Target, a DUF5675 domain-containing protein: MIEKPKASLLLIRDTFTDKSVVSKLYLNGEFYGHTLELPWNDNKKGISCIPKGVYEVKKRHTEKSKYKYEHLHILDVRDRELILMHIGNYPKNSKGCILLGNTRALNFVGESRKAFYRLMYDLGSFEEIELIIKNR

Starting nanobody, numbered sequentially along its chain: QVQLVESGGGLVQPGRSLRLSCAASGYLDNYARMAWYRQAPGKQRELVASIRYSGSTNYADSVKGRFTISRDNGKNTVYLQMNSLKPEDTAVYYCNVGLGTYWGQGTQVTVSS

Predicted structure:
């Protein structure tokens, strides 16, 4: 049996405020950066981060997207549609999506564009991408 | 920790049926993909069937039309209904969550006269 190359993303939520959740992100066991999500609000569309869980992730690039660069689609989220990982620094940049940055501060991730392009480059050699989300 | 507990294996005659169950337990709330793999003696582990949270399924060619995968999202449980069993289906059957990330301990299925 030949197993396909797999990237394993681990997102550990560690800092919770009324405006956001800031987390550590690991790629295949190595620290990669920080993420920003909306607070948990019962998985409600537009105002909540997504449930803790195990997800498959696909690369996404379409002319119909608001985001005109290659980004990531998190699949099979309970009762949600089109949950992405994409560029953004502040909670207002998310409707439930995950934002990546090189640095963190209160309700903020910095250098999101640089961090995200680095991630997409590093994911280029992998056929399958998994995301595990859990609390610290 | 995620734990996967399989049940339903056994010894059966060719042509008979078995139903496997696997419950995922732990502190996670969303399991996007659940799957069954099998491993016969001297062979590599192979995918038998997988199912997404949405209900979308995928089957190995060798089991299409005979095996049916299903899931109960409320119980985080995946099932494999195995009909028209053949000696070639003899293997240890493993539950899987993720892309090979979490594995159960396996349940033996033996199809023999």
């Amino acid at each position: 049996m030949i197993e396909k190359p797999k990237a394993s993303l681990l997102l550990i939520r560690d800092t919770f405020t009324d405006k956001s959740v800031v987390s550590k992100l690991y790629l295949n066991g190595e620290f990669y950066g920080h993420t920003l999500e909306l607070p948990w609000n019962d998985n409600k569309k537009g105002i909540s981060c997504i449930p803790k869980g195990v997800y498959e992730v696909k690369k996404r690039h379409t002319e119909k997207s608001k985001y005109k660069y290659e980004h990531l689609h998190i699949l099979d989220v309970r009762d949600r549609e089109l949950i992405l990982m994409h560029i953004g620094n502040y909670p207002k940049n998310s409707k439930g999506c995950i934002l990546l940055g090189n640095t963190r501060a209160l309700n903020f991730v910095g250098e999101s564009r640089k961090a995200f392009y680095r991630l997409m480059y590093d994911l280029g050699s992998f056929e399958e991408i998994e995301l595990i989300i859990k609390n610290r | 920790q995620v734990q996967l507990v399989e049940s339903g294996g056994g010894l059966v005659q060719p042509g008979r049926s078995l139903r496997l169950s696997c419950a995922a337990s732990g502190y996670l709330d969303n399991y996007a993909r659940m799957a069954w793999y099998r491993q016969a003696p001297g062979k590599q582990r192979e995918l038998v069937a997988s199912i997404r949270y949405s209900g979308s399924t995928n089957y190995a060619d060798s089991v299409k039309g005979r095996f049916t995968i299903s899931r109960d999202n409320g119980k985080n449980t995946v099932y494999l209904q195995m009909n028209s069993l053949k000696p070639e289906d003899t293997a240890v059957y493993y539950c899987n969550v993720g892309l090979g990330t979490y594995w159960g301990q396996g349940t033996q299925v033996t199809v023999s006269s």

Nothing was measured in the lab, so every structure and outcome below is a computed prediction.

## Mutant 1: N30G + M34I + L99F

In the binder's CDR1, Asn30 paired its backbone with target Lys52 and Val54 and hydrogen-bonded to the backbone of Asp76 and Arg78, while Met34 made no steady contact. Leu99 in CDR3 lay against target Lys6, Glu128 and Glu130. The mutant was predicted to bind far more loosely than the starting design, which remained the incumbent. No reliable complex emerged. Losing the well-connected asparagine is a plausible cause, though the substitutions were not separated.

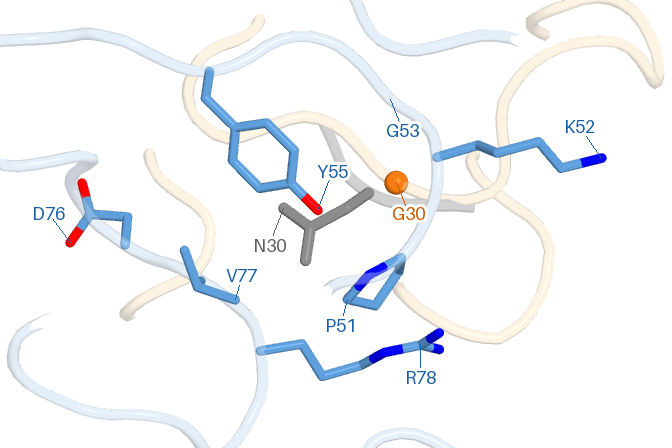
N30G near target Lys52, Tyr55, Asp76 and Arg78, with the old side chain gray, the new one orange and target residues blue. Only one of the repeated predictions is pictured each time, with dashes for its possible hydrogen bonds; the text counts only contacts that most of the models share.

## Mutant 2: G100P + T101Q

In CDR3, Gly100 grazed target Lys6, and Thr101 hydrogen-bonded to Lys6 and Glu130. The pair was predicted to strongly disfavor complex formation. Gln101 only brushed those partners, Pro100 held no steady contact, and neighboring binder residues lost contacts with target Val54 and Lys6. Proline may have distorted the loop, or glutamine may have been too long to replace threonine.

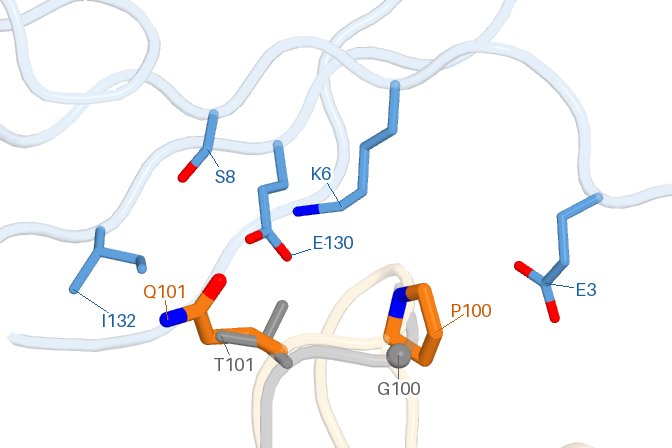
G100P + T101Q beside target Lys6 and Glu130.

## Mutant 3: A32Q + L99W

Ala32 in CDR1 paired its backbone with target Val54 and rested on Tyr55, while Leu99 sat among target Lys6, Glu128 and Glu130. With both enlarged, predicted binding went down sharply, and the binder could not be placed with confidence. A residue held so close to a target strand may have little room to grow, although the tryptophan could also have been responsible.

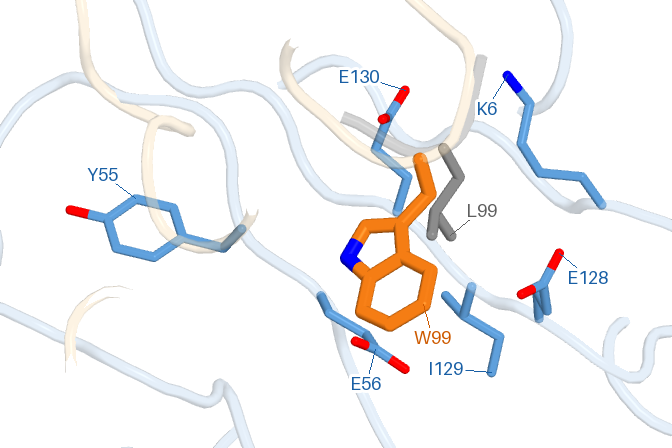
L99W overlaid on the incumbent's pose, near target Lys6, Glu56, Glu128 and Glu130.

## Mutant 4: L28F + A32Y + L99Y

Leu28 in CDR1 leaned on target Lys52 and Gly53, Ala32 adjoined target Val54 and Tyr55, and Leu99 met target Lys6, Glu128 and Glu130. Carrying all three aromatic replacements, the binder was predicted to hold the target far more loosely. Its position was again unresolved. Crowding at position 32 would fit both this result and the previous one, but was not tested alone.

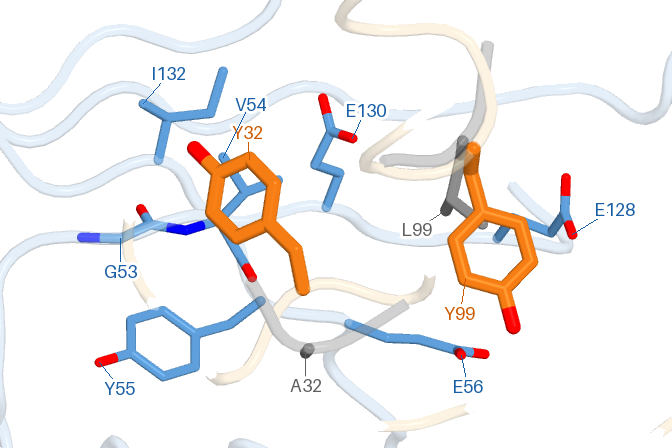
A32Y + L99Y overlaid on the incumbent's pose, near target Val54, Tyr55, Glu56 and Glu130.

## Mutant 5: L28F

Here only Leu28, which touched target Lys52 and Gly53, was replaced. The substitution was predicted to favor complex formation, and the mutant became the incumbent. Phe28 kept both contacts and extended to target Val54, Ile132 and Lys134, while binder Tyr27 traded a backbone hydrogen bond to Lys52 for packing. The larger ring probably helped by covering nonpolar surface across two target strands.

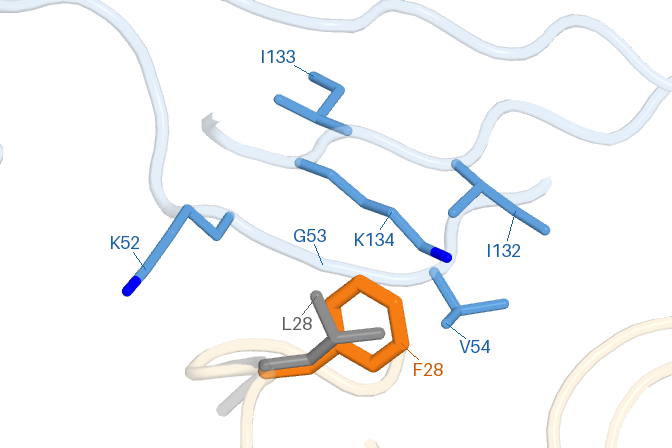
L28F among target Lys52, Gly53, Val54, Ile132 and Lys134.

## Mutant 6: N30Q + Y102Q

Asn30 linked the target's Lys52 to Val54 stretch with its Asp76 to Arg78 loop, and Tyr102 in CDR3 covered target Val54 and Ile132. When both became glutamine, predicted binding fell steeply, leaving no dependable model of the complex. An extra methylene could have misplaced the amide at position 30, and glutamine offers less to a hydrophobic patch than a ring does.

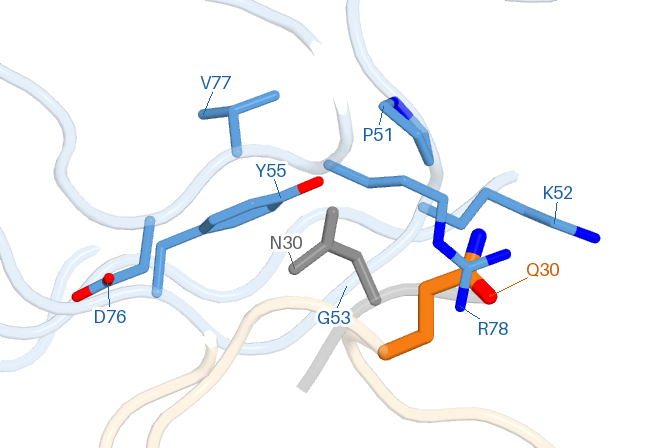
N30Q overlaid on the incumbent's pose, near target Lys52, Tyr55, Asp76 and Arg78.

## Mutant 7: Y27W

Tyr27 in CDR1 lay along target Lys52, Lys134 and Asn135 and hydrogen-bonded to the Asn135 backbone. With tryptophan, the binder was predicted to bind more loosely. The indole reached target Gly53, Ile132 and Ile133 but lost the hydrogen bond, and binder Phe28 came away from Lys52 and Lys134. Trp27 seemingly competed for surface that its neighbor already used.

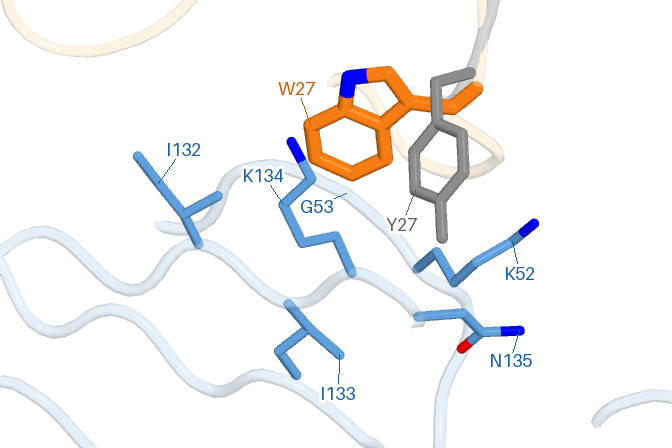
Y27W near target Lys52, Ile132, Lys134 and Asn135.

## Mutant 8: G98E

Gly98 in CDR3 made only glancing contact with target Val54 and Glu130. Glutamate here was predicted to heavily disfavor complex formation. It pressed against both residues, bringing its negative charge close to Glu130, and binder Val97 lost its hold on Val54. Repulsion, probably combined with crowding, would explain the loss.

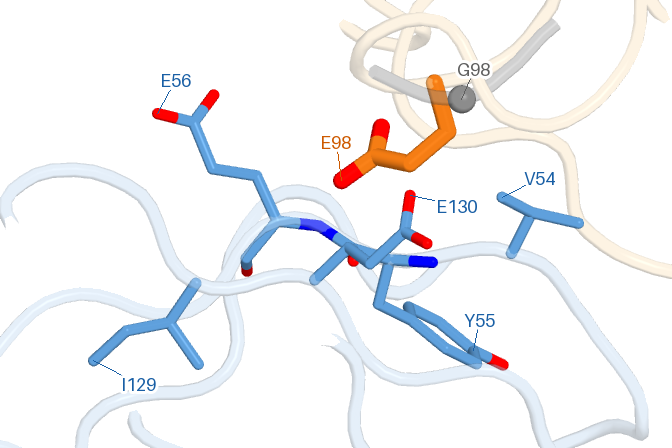
G98E beside target Val54, Glu56 and Glu130.

## Mutant 9: Y53R + L99F + Y102F

Tyr53 in CDR2 rested on target Asp76 and Arg78, Leu99 on target Lys6, Glu128 and Glu130, and Tyr102 on target Val54 and Ile132. With these substitutions applied, predicted binding went up, and all three were carried forward. Phe99 kept its backbone hydrogen bonds to Lys6 and Glu130 and added packing on target Glu56 and Ile129. Arg53 and Phe102 retained their predecessors' partners, while binder Arg52 lost a salt bridge to Asp76. The broader coverage at position 99 may have contributed, but this mutant could not apportion credit.

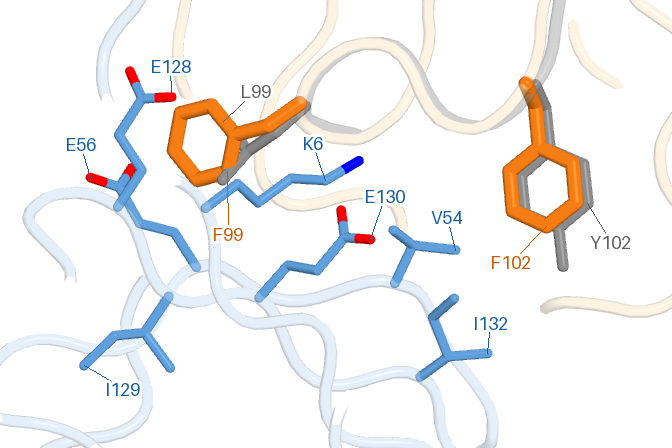
L99F + Y102F against target Lys6, Val54, Glu56, Ile129, Glu130 and Ile132.

## Mutant 10: D29Q + R53N + F99Y

Asp29 in CDR1 paired its backbone with target Lys52, Arg53 lay on target Asp76 and Arg78, and Phe99 spanned target Lys6, Glu56 and Glu128 to Glu130. The mutant was predicted to bind much more loosely. Gln29, Asn53 and Tyr99 gained hydrogen bonds to target Arg78, Asp76 and Glu56, respectively. However, Asn53 no longer packed on Arg78, Tyr99 left Ile129, and binder Ser54 lost its bonds to Asp76. The new polar contacts apparently did not repay those losses.

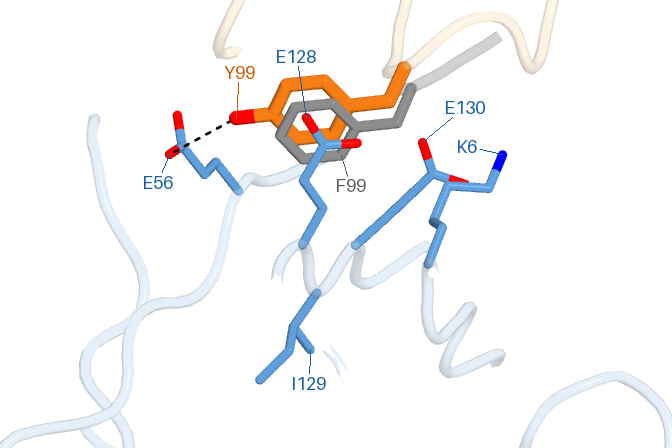
F99Y among target Lys6, Glu56, Glu128, Ile129 and Glu130.

## Mutant 11: Y27F + D29E + F102G

Tyr27 touched target Lys52, Lys134 and the Asn135 backbone, Asp29 paired with target Lys52, and Phe102 covered target Val54 and Ile132. The combination was predicted to strongly disfavor complex formation. Glu29 formed a salt bridge with target Arg78, but Phe27 kept only Lys134, Gly102 made no lasting contact, and binder Val97 slipped off Val54. Uncovering the hydrophobic patch and removing the tyrosine hydroxyl probably outweighed the new ion pair.

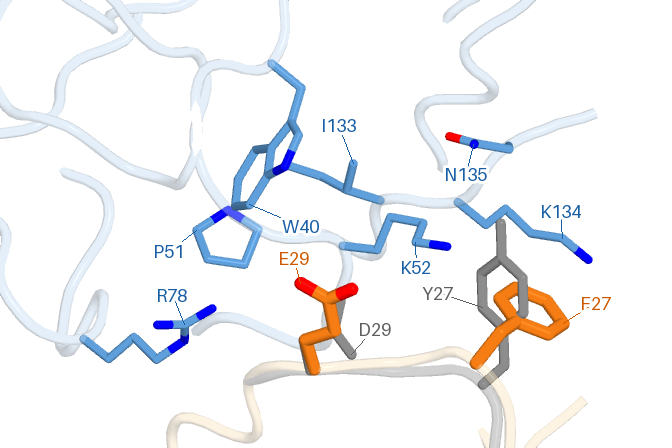
Y27F + D29E near target Lys52, Arg78, Lys134 and Asn135.

## Mutant 12: R53Y

Arg53 packed on target Asp76 and Arg78, despite sharing the latter's charge. When tyrosine was restored, predicted binding went down. Tyr53 touched the same residues and binder Arg52 regained its salt bridge to Asp76, although Phe99 lost target Ile129. The comparison supported arginine at this position, perhaps because it complements the acidic Asp76, but the contacts gave no clear explanation.

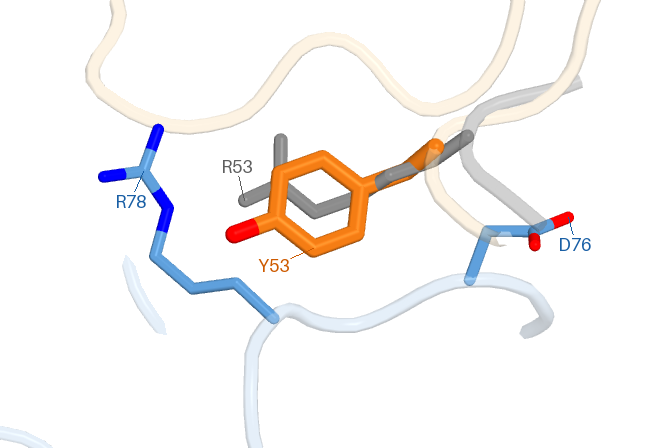
R53Y beside target Asp76 and Arg78.

## Mutant 13: Y27R + R52Y + R53L

Tyr27 contacted target Lys52, Lys134 and Asn135. In CDR2, Arg52 formed a salt bridge with target Glu56, close to Lys58, and Arg53 lay on target Asp76 and Arg78. This binder was predicted to grip the target more loosely. Arg27 hardly reached Lys52, Tyr52 replaced the salt bridge with a hydrogen bond, and Leu53 kept the existing packing. Arginine may have been a poor match for the lysines around position 27, and CDR2 had given up charges facing two acidic residues.

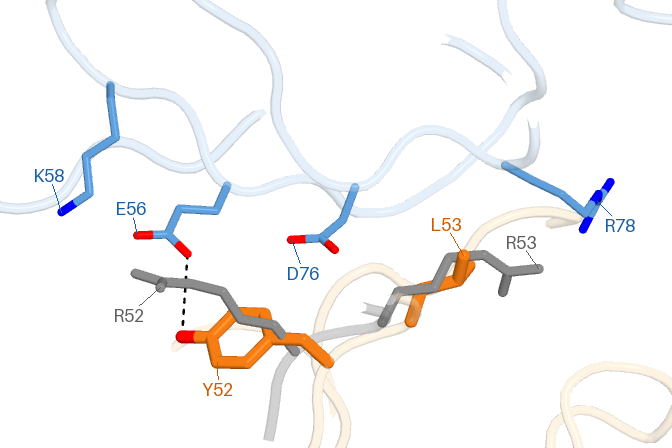
R52Y + R53L near target Glu56, Lys58, Asp76 and Arg78.

## Mutant 14: F28V + N30S + R52M

Phe28 bridged target Lys52, Gly53, Val54 and Ile132, Asn30 tied that region to the target's Asp76 loop, and Arg52 paired with target Glu56. The substitutions were predicted to severely disfavor complex formation, and no credible binding arrangement was found. Ring packing, an amide and a charge were all removed together, so any of them could have mattered.

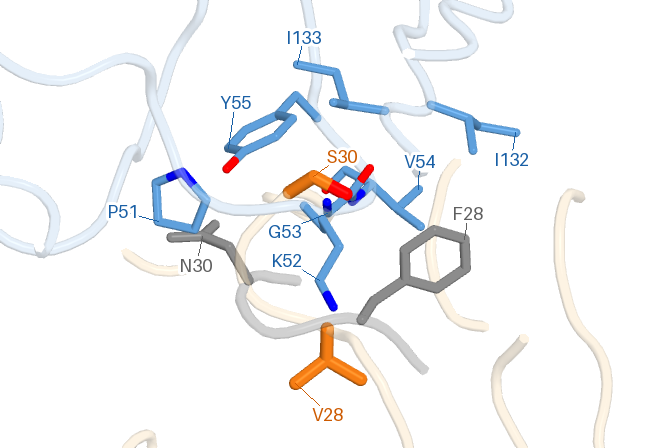
F28V + N30S overlaid on the incumbent's pose, near target Lys52, Val54, Tyr55 and Ile132.

## Mutant 15: A32G + V97L

Ala32 paired its backbone with target Val54 and touched Tyr55, while Val97 in CDR3 packed on that same valine. With both substitutions, predicted binding rose, making this the incumbent. Gly32 kept the backbone pairing without the Tyr55 contact, Leu97 stayed on Val54, and binder Phe28 regained target Lys134. Binder Arg52 and Ser54 lost contact with target Asp76. Glycine may have eased a tight fit, or leucine may have covered the valine better, though the contacts did not settle it.

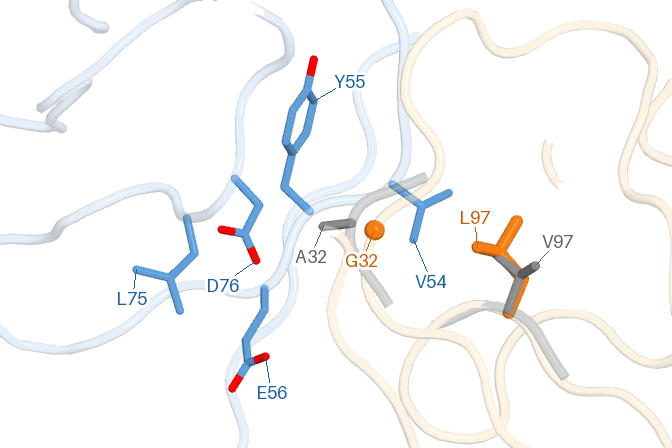
A32G + V97L beside target Val54, Tyr55 and Glu56.

## Mutant 16: R53N + F102L

Arg53 rested on target Asp76 and Arg78, and Phe102 on target Val54. The mutant was predicted to bind far more loosely than the incumbent. Asn53 only skimmed Asp76, Leu102 had no steady partner, and binder Thr101 lost its hydrogen bond to target Lys6. Both replacements seemed too short to reach the surfaces their predecessors had covered.

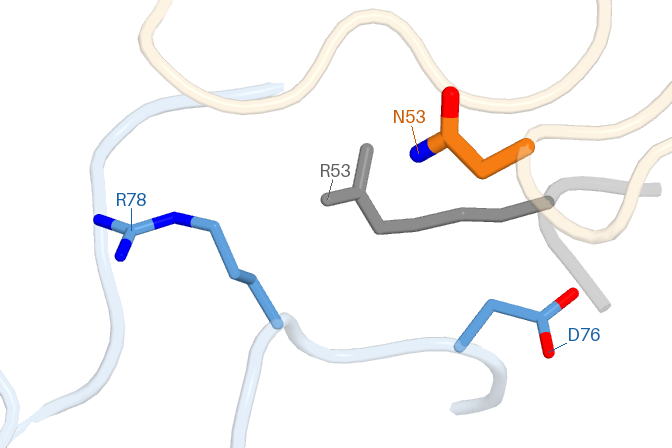
R53N near target Asp76 and Arg78.

## Mutant 17: D29S + G32K + G98A

Asp29 and Gly32 made backbone pairs with target Lys52 and Val54, respectively, and Gly98 lightly touched target Val54 and Glu130. The set was predicted to greatly disfavor complex formation, with no trustworthy placement of the binder. Lysine at position 32 was a likely culprit, given the earlier glutamine and tyrosine mutants, but even a methyl at position 98 might have caused crowding.

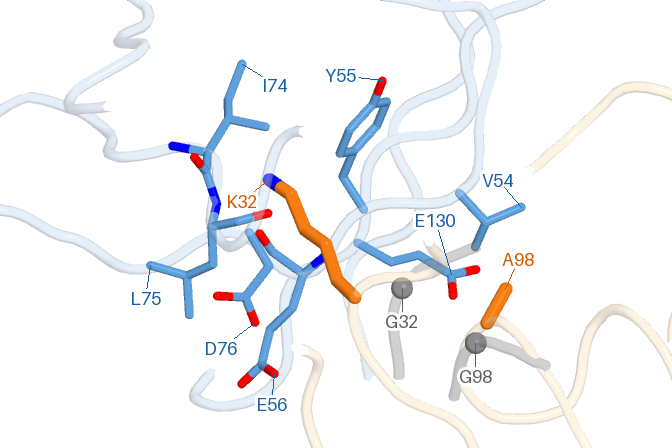
G32K + G98A overlaid on the incumbent's pose, near target Val54, Tyr55, Glu56 and Glu130.

## Mutant 18: F99S

Phe99 packed across target Lys6, Glu56, Glu128, Ile129 and Glu130. With serine in its place, predicted binding went down. Ser99 preserved the backbone hydrogen bonds and added a bond to Glu128, but packed only on Lys6, and binder Thr101 stopped packing on Glu130. Even among charged residues, the ring's broad coverage appeared to be worth more than an extra hydrogen bond.

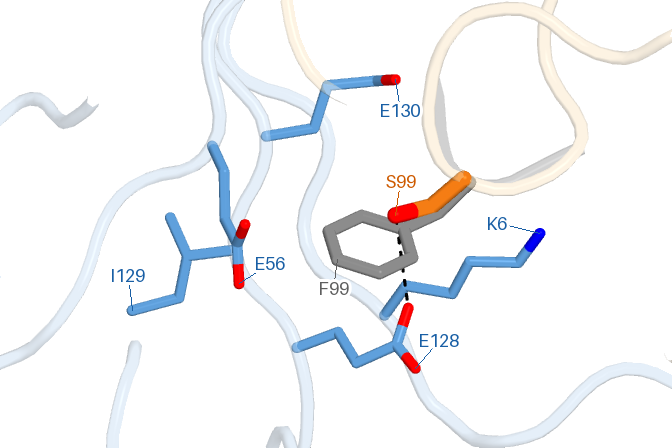
F99S among target Lys6, Glu56, Glu128, Ile129 and Glu130.

## The resulting design

Mutant 15 was the best overall, carrying L28F + A32G + Y53R + V97L + L99F + Y102F. Its interface was modelled with confidence, and it was predicted to bind far better than the starting nanobody.

Final sequence: QVQLVESGGGLVQPGRSLRLSCAASGYFDNYGRMAWYRQAPGKQRELVASIRRSGSTNYADSVKGRFTISRDNGKNTVYLQMNSLKPEDTAVYYCNLGFGTFWGQGTQVTVSS

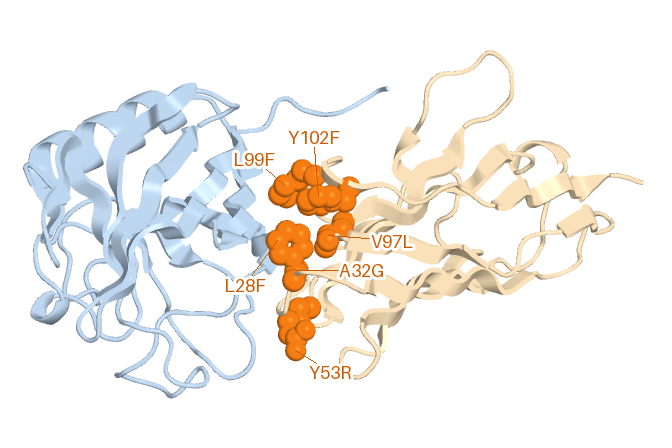
The final complex, with the target pale blue, the binder pale orange and side chains that differ from the start shown as orange spheres.

## What this target wants

The predictions favored a CDR1 whose backbone pairs with target Lys52 and Val54 through binder positions 29, 30 and 32. Asn30 and a very small residue at 32 are worth keeping: every mutant that replaced the former or enlarged the latter lost a reliable complex, though always alongside other substitutions. Phe28 was favored over leucine for reaching target Val54, Ile132 and Lys134, and Tyr27, bonded to the target's Asn135 backbone, over tryptophan.

In CDR3, the favored designs covered target Val54 with Leu97 and an aromatic ring at 102, spread Phe99 between target Lys6, Glu56 and Glu130, and kept Gly98, Gly100 and the hydrogen-bonding Thr101. In CDR2, they kept Arg52 against target Glu56 and Arg53 on target Asp76 and Arg78.

The predictions argued against an acidic residue at 98 beside target Glu130, bulk at 32, and smaller side chains at 53, 99 or 102. New hydrogen bonds and salt bridges did not rescue the mutants that gave up packing elsewhere.